Engineer: The site centres on a tyrosine in a target loop, with several binder side chains gathered around it. The target is pathogenesis-related protein PRB1-2-like, from Cocoseae, and the binder is a 74-residue minibinder.

Target: MKPWKFAILLVFAMTTLPSHAQNSLKDYVEAHNAARAEVGVGPMKWNSTLEAYAINYANQRAGDCQLIHSQGPYGENIYIGYGNGYSDGIDAVRYWYNEKPYYDYGSNQCLGGVDCLHYTQMVWGSSVQLGCARVQCDGSGGQYFITCNYDPPGNVEGETPY

Starting binder: MDEKSLDRIVRRLARRLFPEVDTSKFTIDQKGDFLAHIVMQHPGAARTFLDWLDELDDPEEIVERILEQYAKQN

Backbone model:
């Protein structure tokens, strides 16, 4: 098949789908699993119950776009995007992953006064299910709320992620 | 850093980097989150920016340092 015919077929598939969540879903899973592979833990799988939870919570936050945890039964990473190329799912995961230099495995602590618990949740070995959502915030001029939920929850006090 | 300085920094950075974002209604926490978003775009950069926020008193100097670092990283 010639490359331009493949590109045409891809465009048709994208335009006939009700949303691009499936591509966003793959971006979340692959980025998490790349980070997990670096530290030797098994991959996460997408979970539709966690996705539904994330969608419902993101919709609750769309009105005020505040970075507030849902305080539900799952592990949770949250992110606000402000547009200008930093508001896709991969941007949220990269932002969380950028905490890696501040996590010290030997002491199991975040160093330098910098939060690292988004990263440790991403690579938490026993957390094997993932569901995420992205919503554009109401009236905020290009802000997006992104949340990922993890089951079982990670960041258990006194335990290491791997 | 006091709330007036944080507000000034946030408004200046928004105009330069994210001109479609309206920060006028941000809570103090939202202002902090916005600043963190800008300074945390690269791994390992946060400690340097936290040091600047502690060491510098002039909001316009802090803005200029952040903008220069942001340009180098992007």
């Amino acid at each position: 098949m010639k490359p331009w015919k493949f590109a045409i077929l891809l465009v048709f598939a994208m335009t006939t789908l009700p949303s691009h969540a499936q591509n966003s879903l793959k971006d979340y899973v692959e980025a998490h699993n790349a980070a997990r592979a670096e530290v030797g833990v098994g991959p996460m799988k997408w979970n539709s119950t966690l996705e539904a939870y994330a969608i419902n919570y993101a919709n609750q936050r769309a009105g005020d776009c505040q970075l507030i945890h849902s305080q539900g039964p799952y592990g949770e990473n949250i992110y606000i995007g402000y547009g200008n190329g930093y508001s896709d799912g991969i941007d949220a995961v990269r932002y969380w992953y950028n905490e890696k230099p501040y996590y010290d495995y030997g002491s199991n602590q975040c160093l330098g006064g910098v939060d690292c618990l988004h990263y440790t949740q991403m690579v938490w070995g026993s957390s094997v299910q993932l569901g995420c959502a992205r919503v554009q915030c109401d009236g905020s001029g290009g802000q997006y709320f992104i949340t990922c939920n993890y089951d079982p929850p990670g960041n258990v006090e006194g335990e290491t992620p791997y | 850093m006091d709330e007036k300085s944080l507000d000034r920094i946030v408004r200046r950075l928004a105009r330069r980097l994210f001109p479609e974002v309206d920060t006028s209604k941000f809570t103090i926490d939202q202002k902090g989150d916005f600043l963190a978003h800008i300074v945390m775009q690269h791994p390992g950069a946060a400690r340097t920016f936290l040091d600047w926020l502690d060491e510098l008193d002039d909001p316009e100097e802090i803005v200029e340092r952040i903008l220069e670092q942001y340009a180098k990283q992007n």

Analyst: That is target Tyr82, near Tyr79 and Tyr86. Every structure and outcome here is a computed view of the interface, not a laboratory finding.

Engineer: Binder Arg47 lies against target Gly112 and hydrogen-bonds to its backbone. Would Arg47→Ala hold the target more firmly?

Analyst: No, far less firmly, by prediction. No reliable binding position emerges, so the starting binder, still our baseline, may depend on that link.

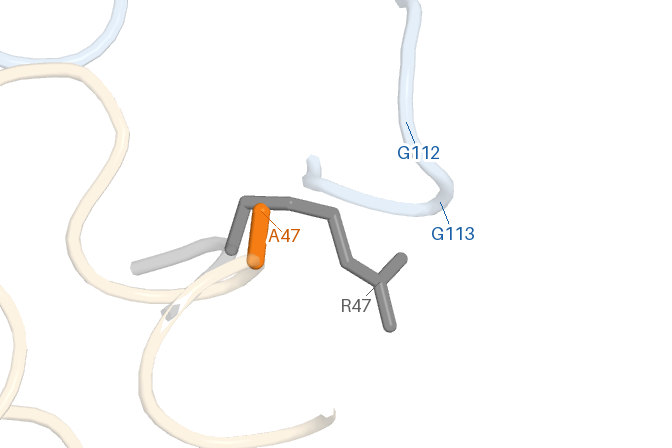
Arg47→Ala overlaid on the earlier pose near Gly112 and Gly113, with the old side chain gray, the new one orange and target residues blue. These views use one predicted model apiece and draw its polar contacts as dashes; the discussion ignores those that don't recur across predictions.

Engineer: Binder His37 hydrogen-bonds to target Tyr79 and touches it, Tyr82 and Tyr86. Binder Trp52 has no lasting target contact. How does His37→Phe with Trp52→Phe affect affinity?

Analyst: Predicted affinity drops sharply, and the placement becomes uncertain. Trp52 might support the binder's fold, but neither mutation can be blamed separately.

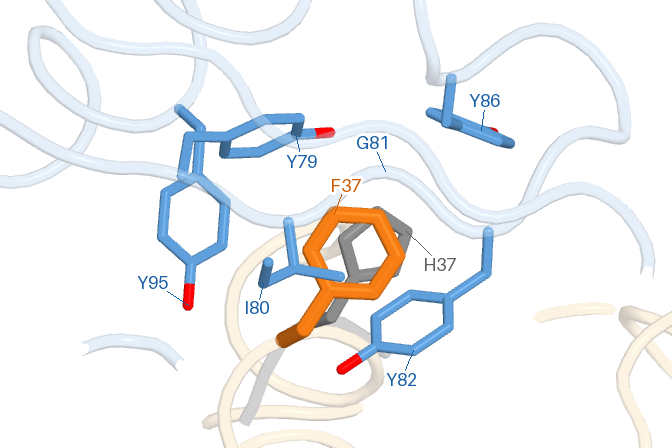
His37→Phe overlaid on the earlier pose, among Tyr79, Tyr82, Tyr86 and Tyr95.

Engineer: If we pair His37→Phe with Arg47→Ala, altering both the tyrosine and Gly112 contacts, do we lose affinity?

Analyst: No, we are predicted to gain it, and this becomes the baseline. Phe37 nestles against the same tyrosines without the hydrogen bond, while Ala47 touches target Tyr102 and bonds to it through its backbone. Binder Ala45 and Asn74 lose hydrogen bonds. Since Arg47→Ala fares badly alone, Phe37 makes the difference in that setting, perhaps because a nonpolar ring suits the aromatic cluster.

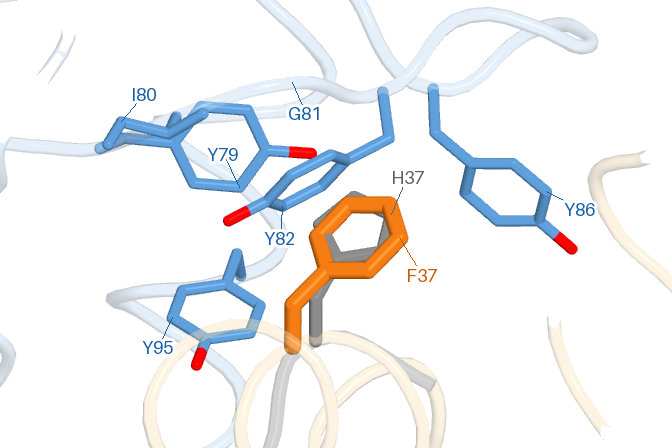
His37→Phe among Tyr79, Tyr82, Tyr86 and Tyr95.

Engineer: Binder Gln41 touches target Tyr86, hydrogen-bonds to Arg94, and bonds to Asn98 through its backbone. Is Gln41→Met likely to be harmful?

Analyst: Yes, the prediction is much worse, with no dependable pose. Methionine has similar reach but lacks the amide that probably engages Arg94.

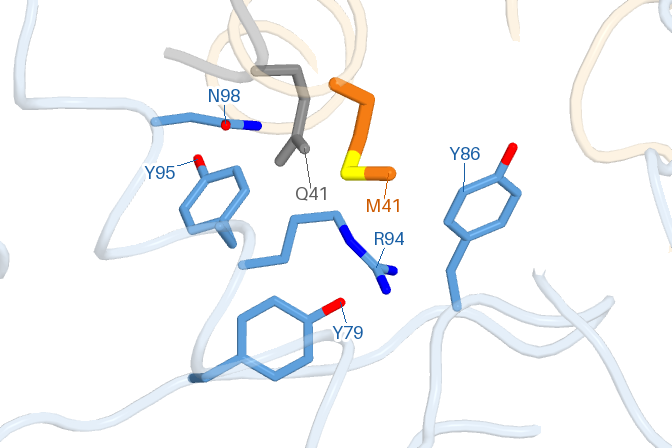
Gln41→Met near Tyr86, Arg94 and Asn98.

Engineer: How would you categorise Gln41→Ser, against those same contacts?

Analyst: Strongly affinity-reducing in the prediction, again without a settled position. Serine is polar but short, so this spot seems to need both reach and polarity.

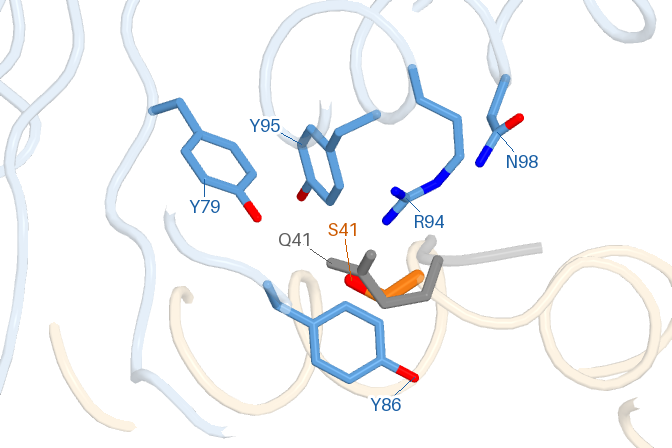
Gln41→Ser overlaid on the earlier pose, near Tyr86, Arg94 and Asn98.

Engineer: Binder Phe18, in a loop, covers target Tyr82, Gly83, Asn84 and Tyr86. Would Phe18→His grip more firmly?

Analyst: No, the modelled grip is far weaker and the docking unclear. A smaller, more polar ring probably covers this loop poorly.

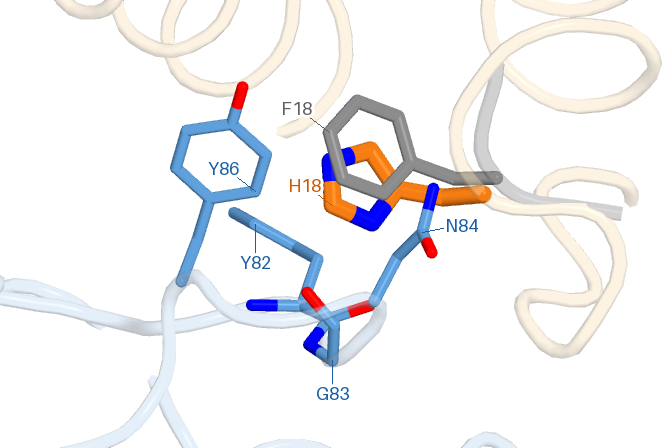
Phe18→His overlaid on the earlier pose, beside Tyr82, Gly83, Asn84 and Tyr86.

Engineer: Binder Val21 leans on target Tyr82, and binder His42 grazes Asn98. What is the effect of Val21→Ala with His42→Tyr?

Analyst: Computed affinity decreases greatly, with no trustworthy arrangement. Alanine may uncover Tyr82, or the new tyrosine may crowd its neighbours; this round cannot separate them.

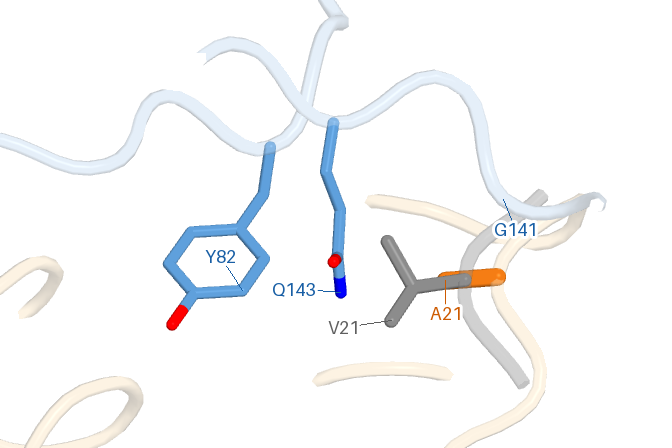
Val21→Ala overlaid on the earlier pose, near Tyr82, Gly141 and Gln143.

Engineer: Binder Asp33, in helix 2, rests against target Leu67. Do we lose affinity with Asp33→Tyr?

Analyst: Yes, predicted affinity falls steeply, and the binder finds no clear seat. A ring might seem to suit leucine, but there may be too little room.

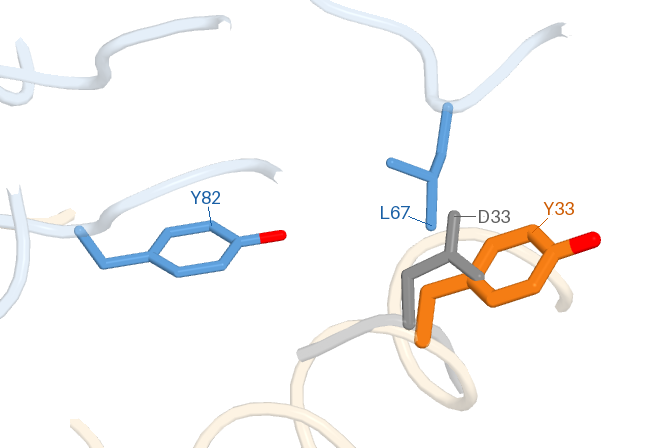
Asp33→Tyr overlaid on the earlier pose, near Leu67 and Tyr82.

Engineer: Back to binder Phe18, spanning target Tyr82 to Tyr86. Is Phe18→Met likely to hurt?

Analyst: Yes, badly, by prediction. Met18 reaches both tyrosines but misses Gly83 and Asn84. The binder shifts, losing backbone hydrogen bonds from its Leu17, Ala36 and Met40 to target Asn84, Tyr95 and Asn98, respectively. Hydrophobicity without a flat ring appears insufficient.

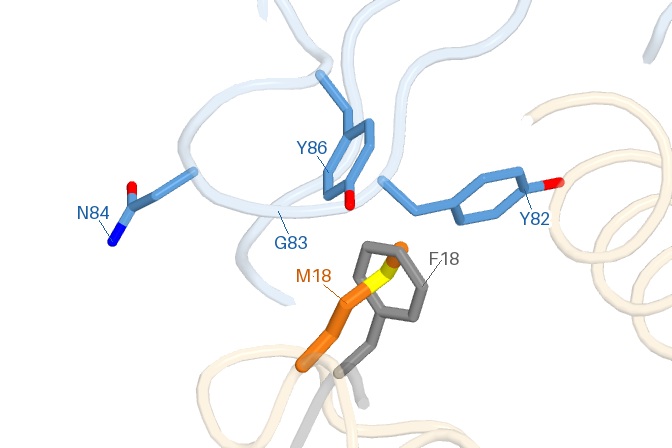
Phe18→Met beside Tyr82, Gly83, Asn84 and Tyr86.

Engineer: Binder Ala46, in helix 3, touches target Tyr102 and Val114, with a backbone hydrogen bond to Tyr102. Which category fits Ala46→Phe?

Analyst: Affinity-reducing, as modelled. Phe46 keeps the bond and the Val114 contact but no longer sits against Tyr102, perhaps because it is too bulky.

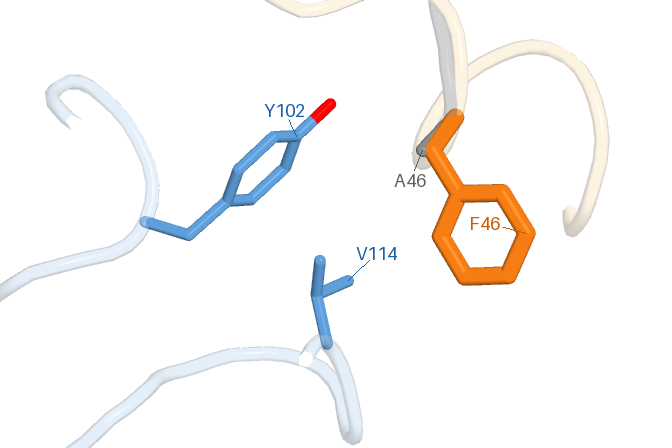
Ala46→Phe near Tyr102 and Val114.

Engineer: Starting from that same alanine, would Ala46→Trp hold on more firmly?

Analyst: No, less firmly, in the prediction. Trp46 keeps alanine's contacts, and binder Tyr70 gains a hydrogen bond to target Tyr86. However, binder Phe18, Met40 and Ala47 lose touch with target Gly83, Val114 and Tyr102, respectively. Either large ring seems to disturb a close fit.

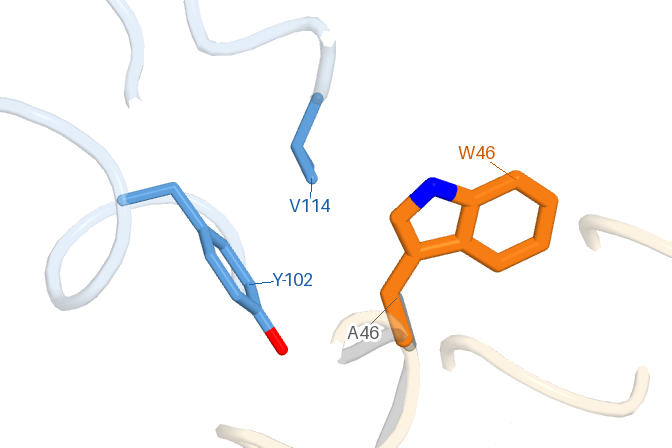
Ala46→Trp near Tyr102 and Val114.

Engineer: What does Phe18→Pro do to affinity, given that ring's contacts along the target's Tyr82 loop?

Analyst: Expected affinity plunges, and no convincing complex forms. Proline constrains the backbone and, like histidine and methionine, probably cannot replace the broad nonpolar face.

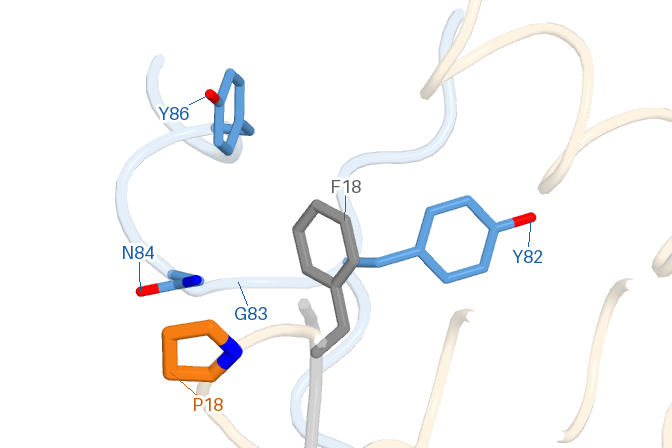
Phe18→Pro overlaid on the earlier pose, beside Tyr82, Gly83, Asn84 and Tyr86.

Engineer: Binder Tyr70, in helix 4, only brushes target Tyr86 in the baseline. Does Tyr70→Trp cost affinity?

Analyst: No, predicted affinity rises, and Trp70 joins the baseline. It settles against Tyr86, and binder Asn74 regains its hydrogen bond to that residue. The larger ring plausibly closes a gap.

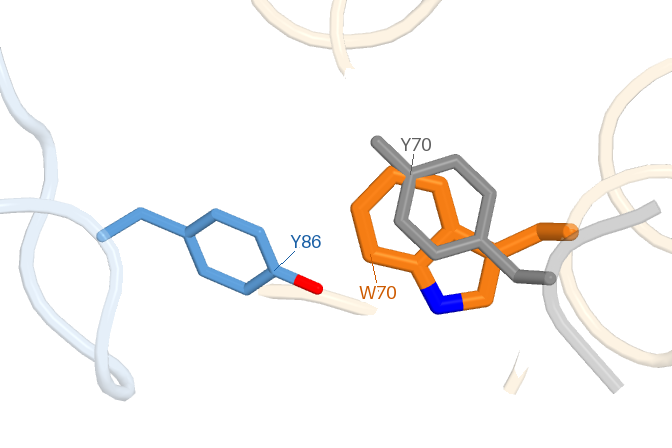
Tyr70→Trp beside Tyr86.

Engineer: Binder Ala45 now makes only glancing contact with target Tyr102. Is Ala45→Lys likely to be harmful?

Analyst: No, it is predicted to help, and Lys45 is carried forward. It has no stable target contact itself. Binder Phe37 gains target Tyr95, binder Met40 rests on Asn98, and the backbone bond to Tyr102 from binder Gly44 gives way to one from Pro43. Binder Gln41 loses its Asn98 bond, and Ala46 leaves Val114. The benefit may be indirect, as these exchanges do not clearly explain it.

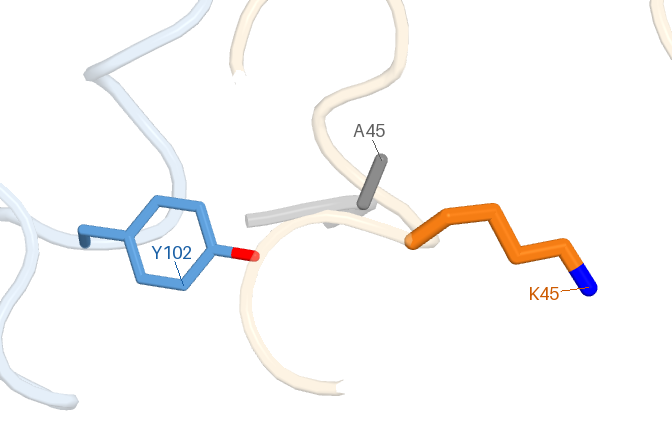
Ala45→Lys near Tyr102.

Engineer: Binder Phe37 contacts target Tyr79, Tyr82, Tyr86 and Tyr95. Binder Pro43 touches Asn98 and bonds to Tyr102 through its backbone. How do you classify Phe37→Tyr with Pro43→Leu?

Analyst: Strongly affinity-reducing, as computed. Tyr37 hydrogen-bonds to Tyr79 but loses Tyr86, while Leu43 keeps its bond and leans on Tyr102 instead of Asn98. Despite new contacts from binder Gln30 and Gln41, the backbone bonds from Ala36 and Met40 disappear. Either the added hydroxyl or the loss of proline's rigidity could be responsible.

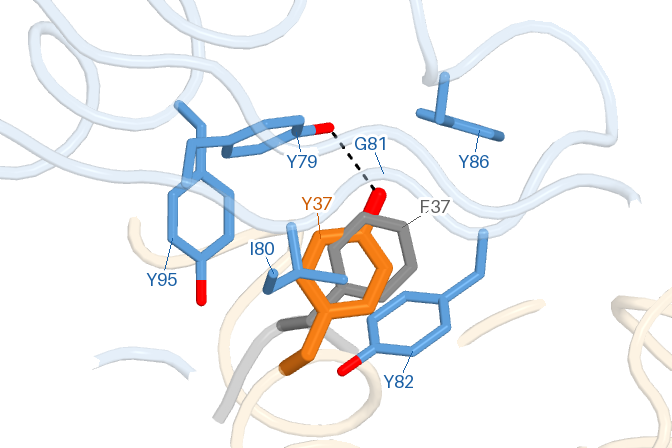
Phe37→Tyr among Tyr79, Tyr82, Tyr86 and Tyr95.

Engineer: Binder Phe34, in helix 2, presses against target Tyr82. Would Phe34→Arg bind more firmly?

Analyst: No, predicted binding is much weaker, with no assured placement. Arginine can stack on tyrosine, but its charge probably sits poorly among the nonpolar binder residues there.

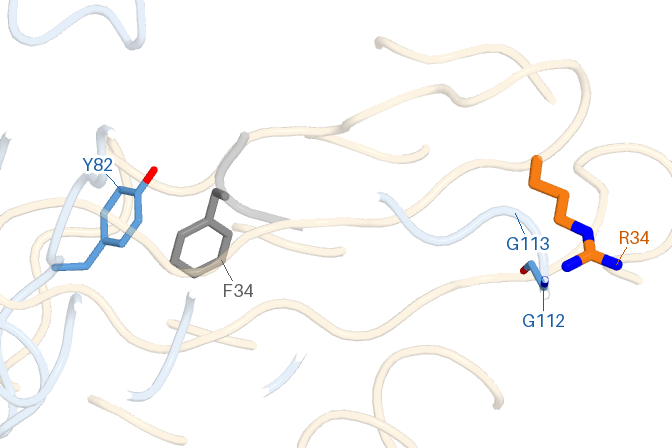
Phe34→Arg overlaid on the earlier pose, with Tyr82, Gly112 and Gly113.

Engineer: Binder Ala36 hydrogen-bonds to target Tyr95 through its backbone. What is the effect of Ala36→Ser?

Analyst: No discernible effect on predicted affinity, so the baseline keeps alanine. Ser36 makes the same bond, presumably because either small side chain leaves the backbone in place.

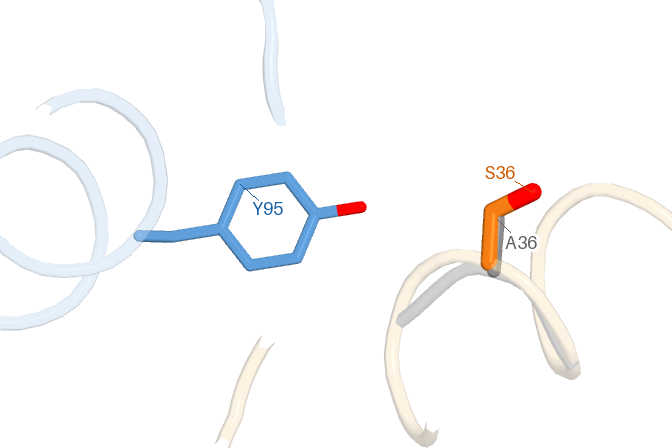
Ala36→Ser beside Tyr95.

Engineer: Which design is best overall?

Analyst: The one carrying His37→Phe, Ala45→Lys, Arg47→Ala and Tyr70→Trp. It is predicted to bind far better than the start, with a confidently modelled interface.

Final binder: MDEKSLDRIVRRLARRLFPEVDTSKFTIDQKGDFLAFIVMQHPGKAATFLDWLDELDDPEEIVERILEQWAKQN

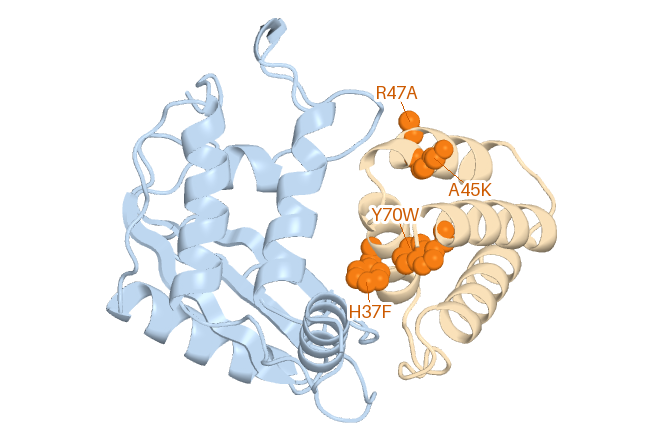
The final complex, with the target pale blue, the binder pale orange and side chains differing from the start as orange spheres.

Engineer: What does this target want from a binder?

Analyst: The predictions favor nonpolar cover for its tyrosines. Binder Phe18, Val21, Phe26 and Phe34 surround target Tyr82, Phe37 lies among Tyr79, Tyr82, Tyr86 and Tyr95, and Trp70 meets Tyr86. Binder Met40 stretches from target Tyr95 to Tyr102 and Val114, with backbone hydrogen bonds securing that side.

They also favor a long polar side chain at binder position 41, facing target Arg94, and a small one at 46, against Tyr102. Lysine is favored at 45, alanine or serine serves at 36, and alanine at 47 helps only in company with Phe37. They argue against replacing the ring at 18, putting charge at 34, or adding bulk at 33 and 46.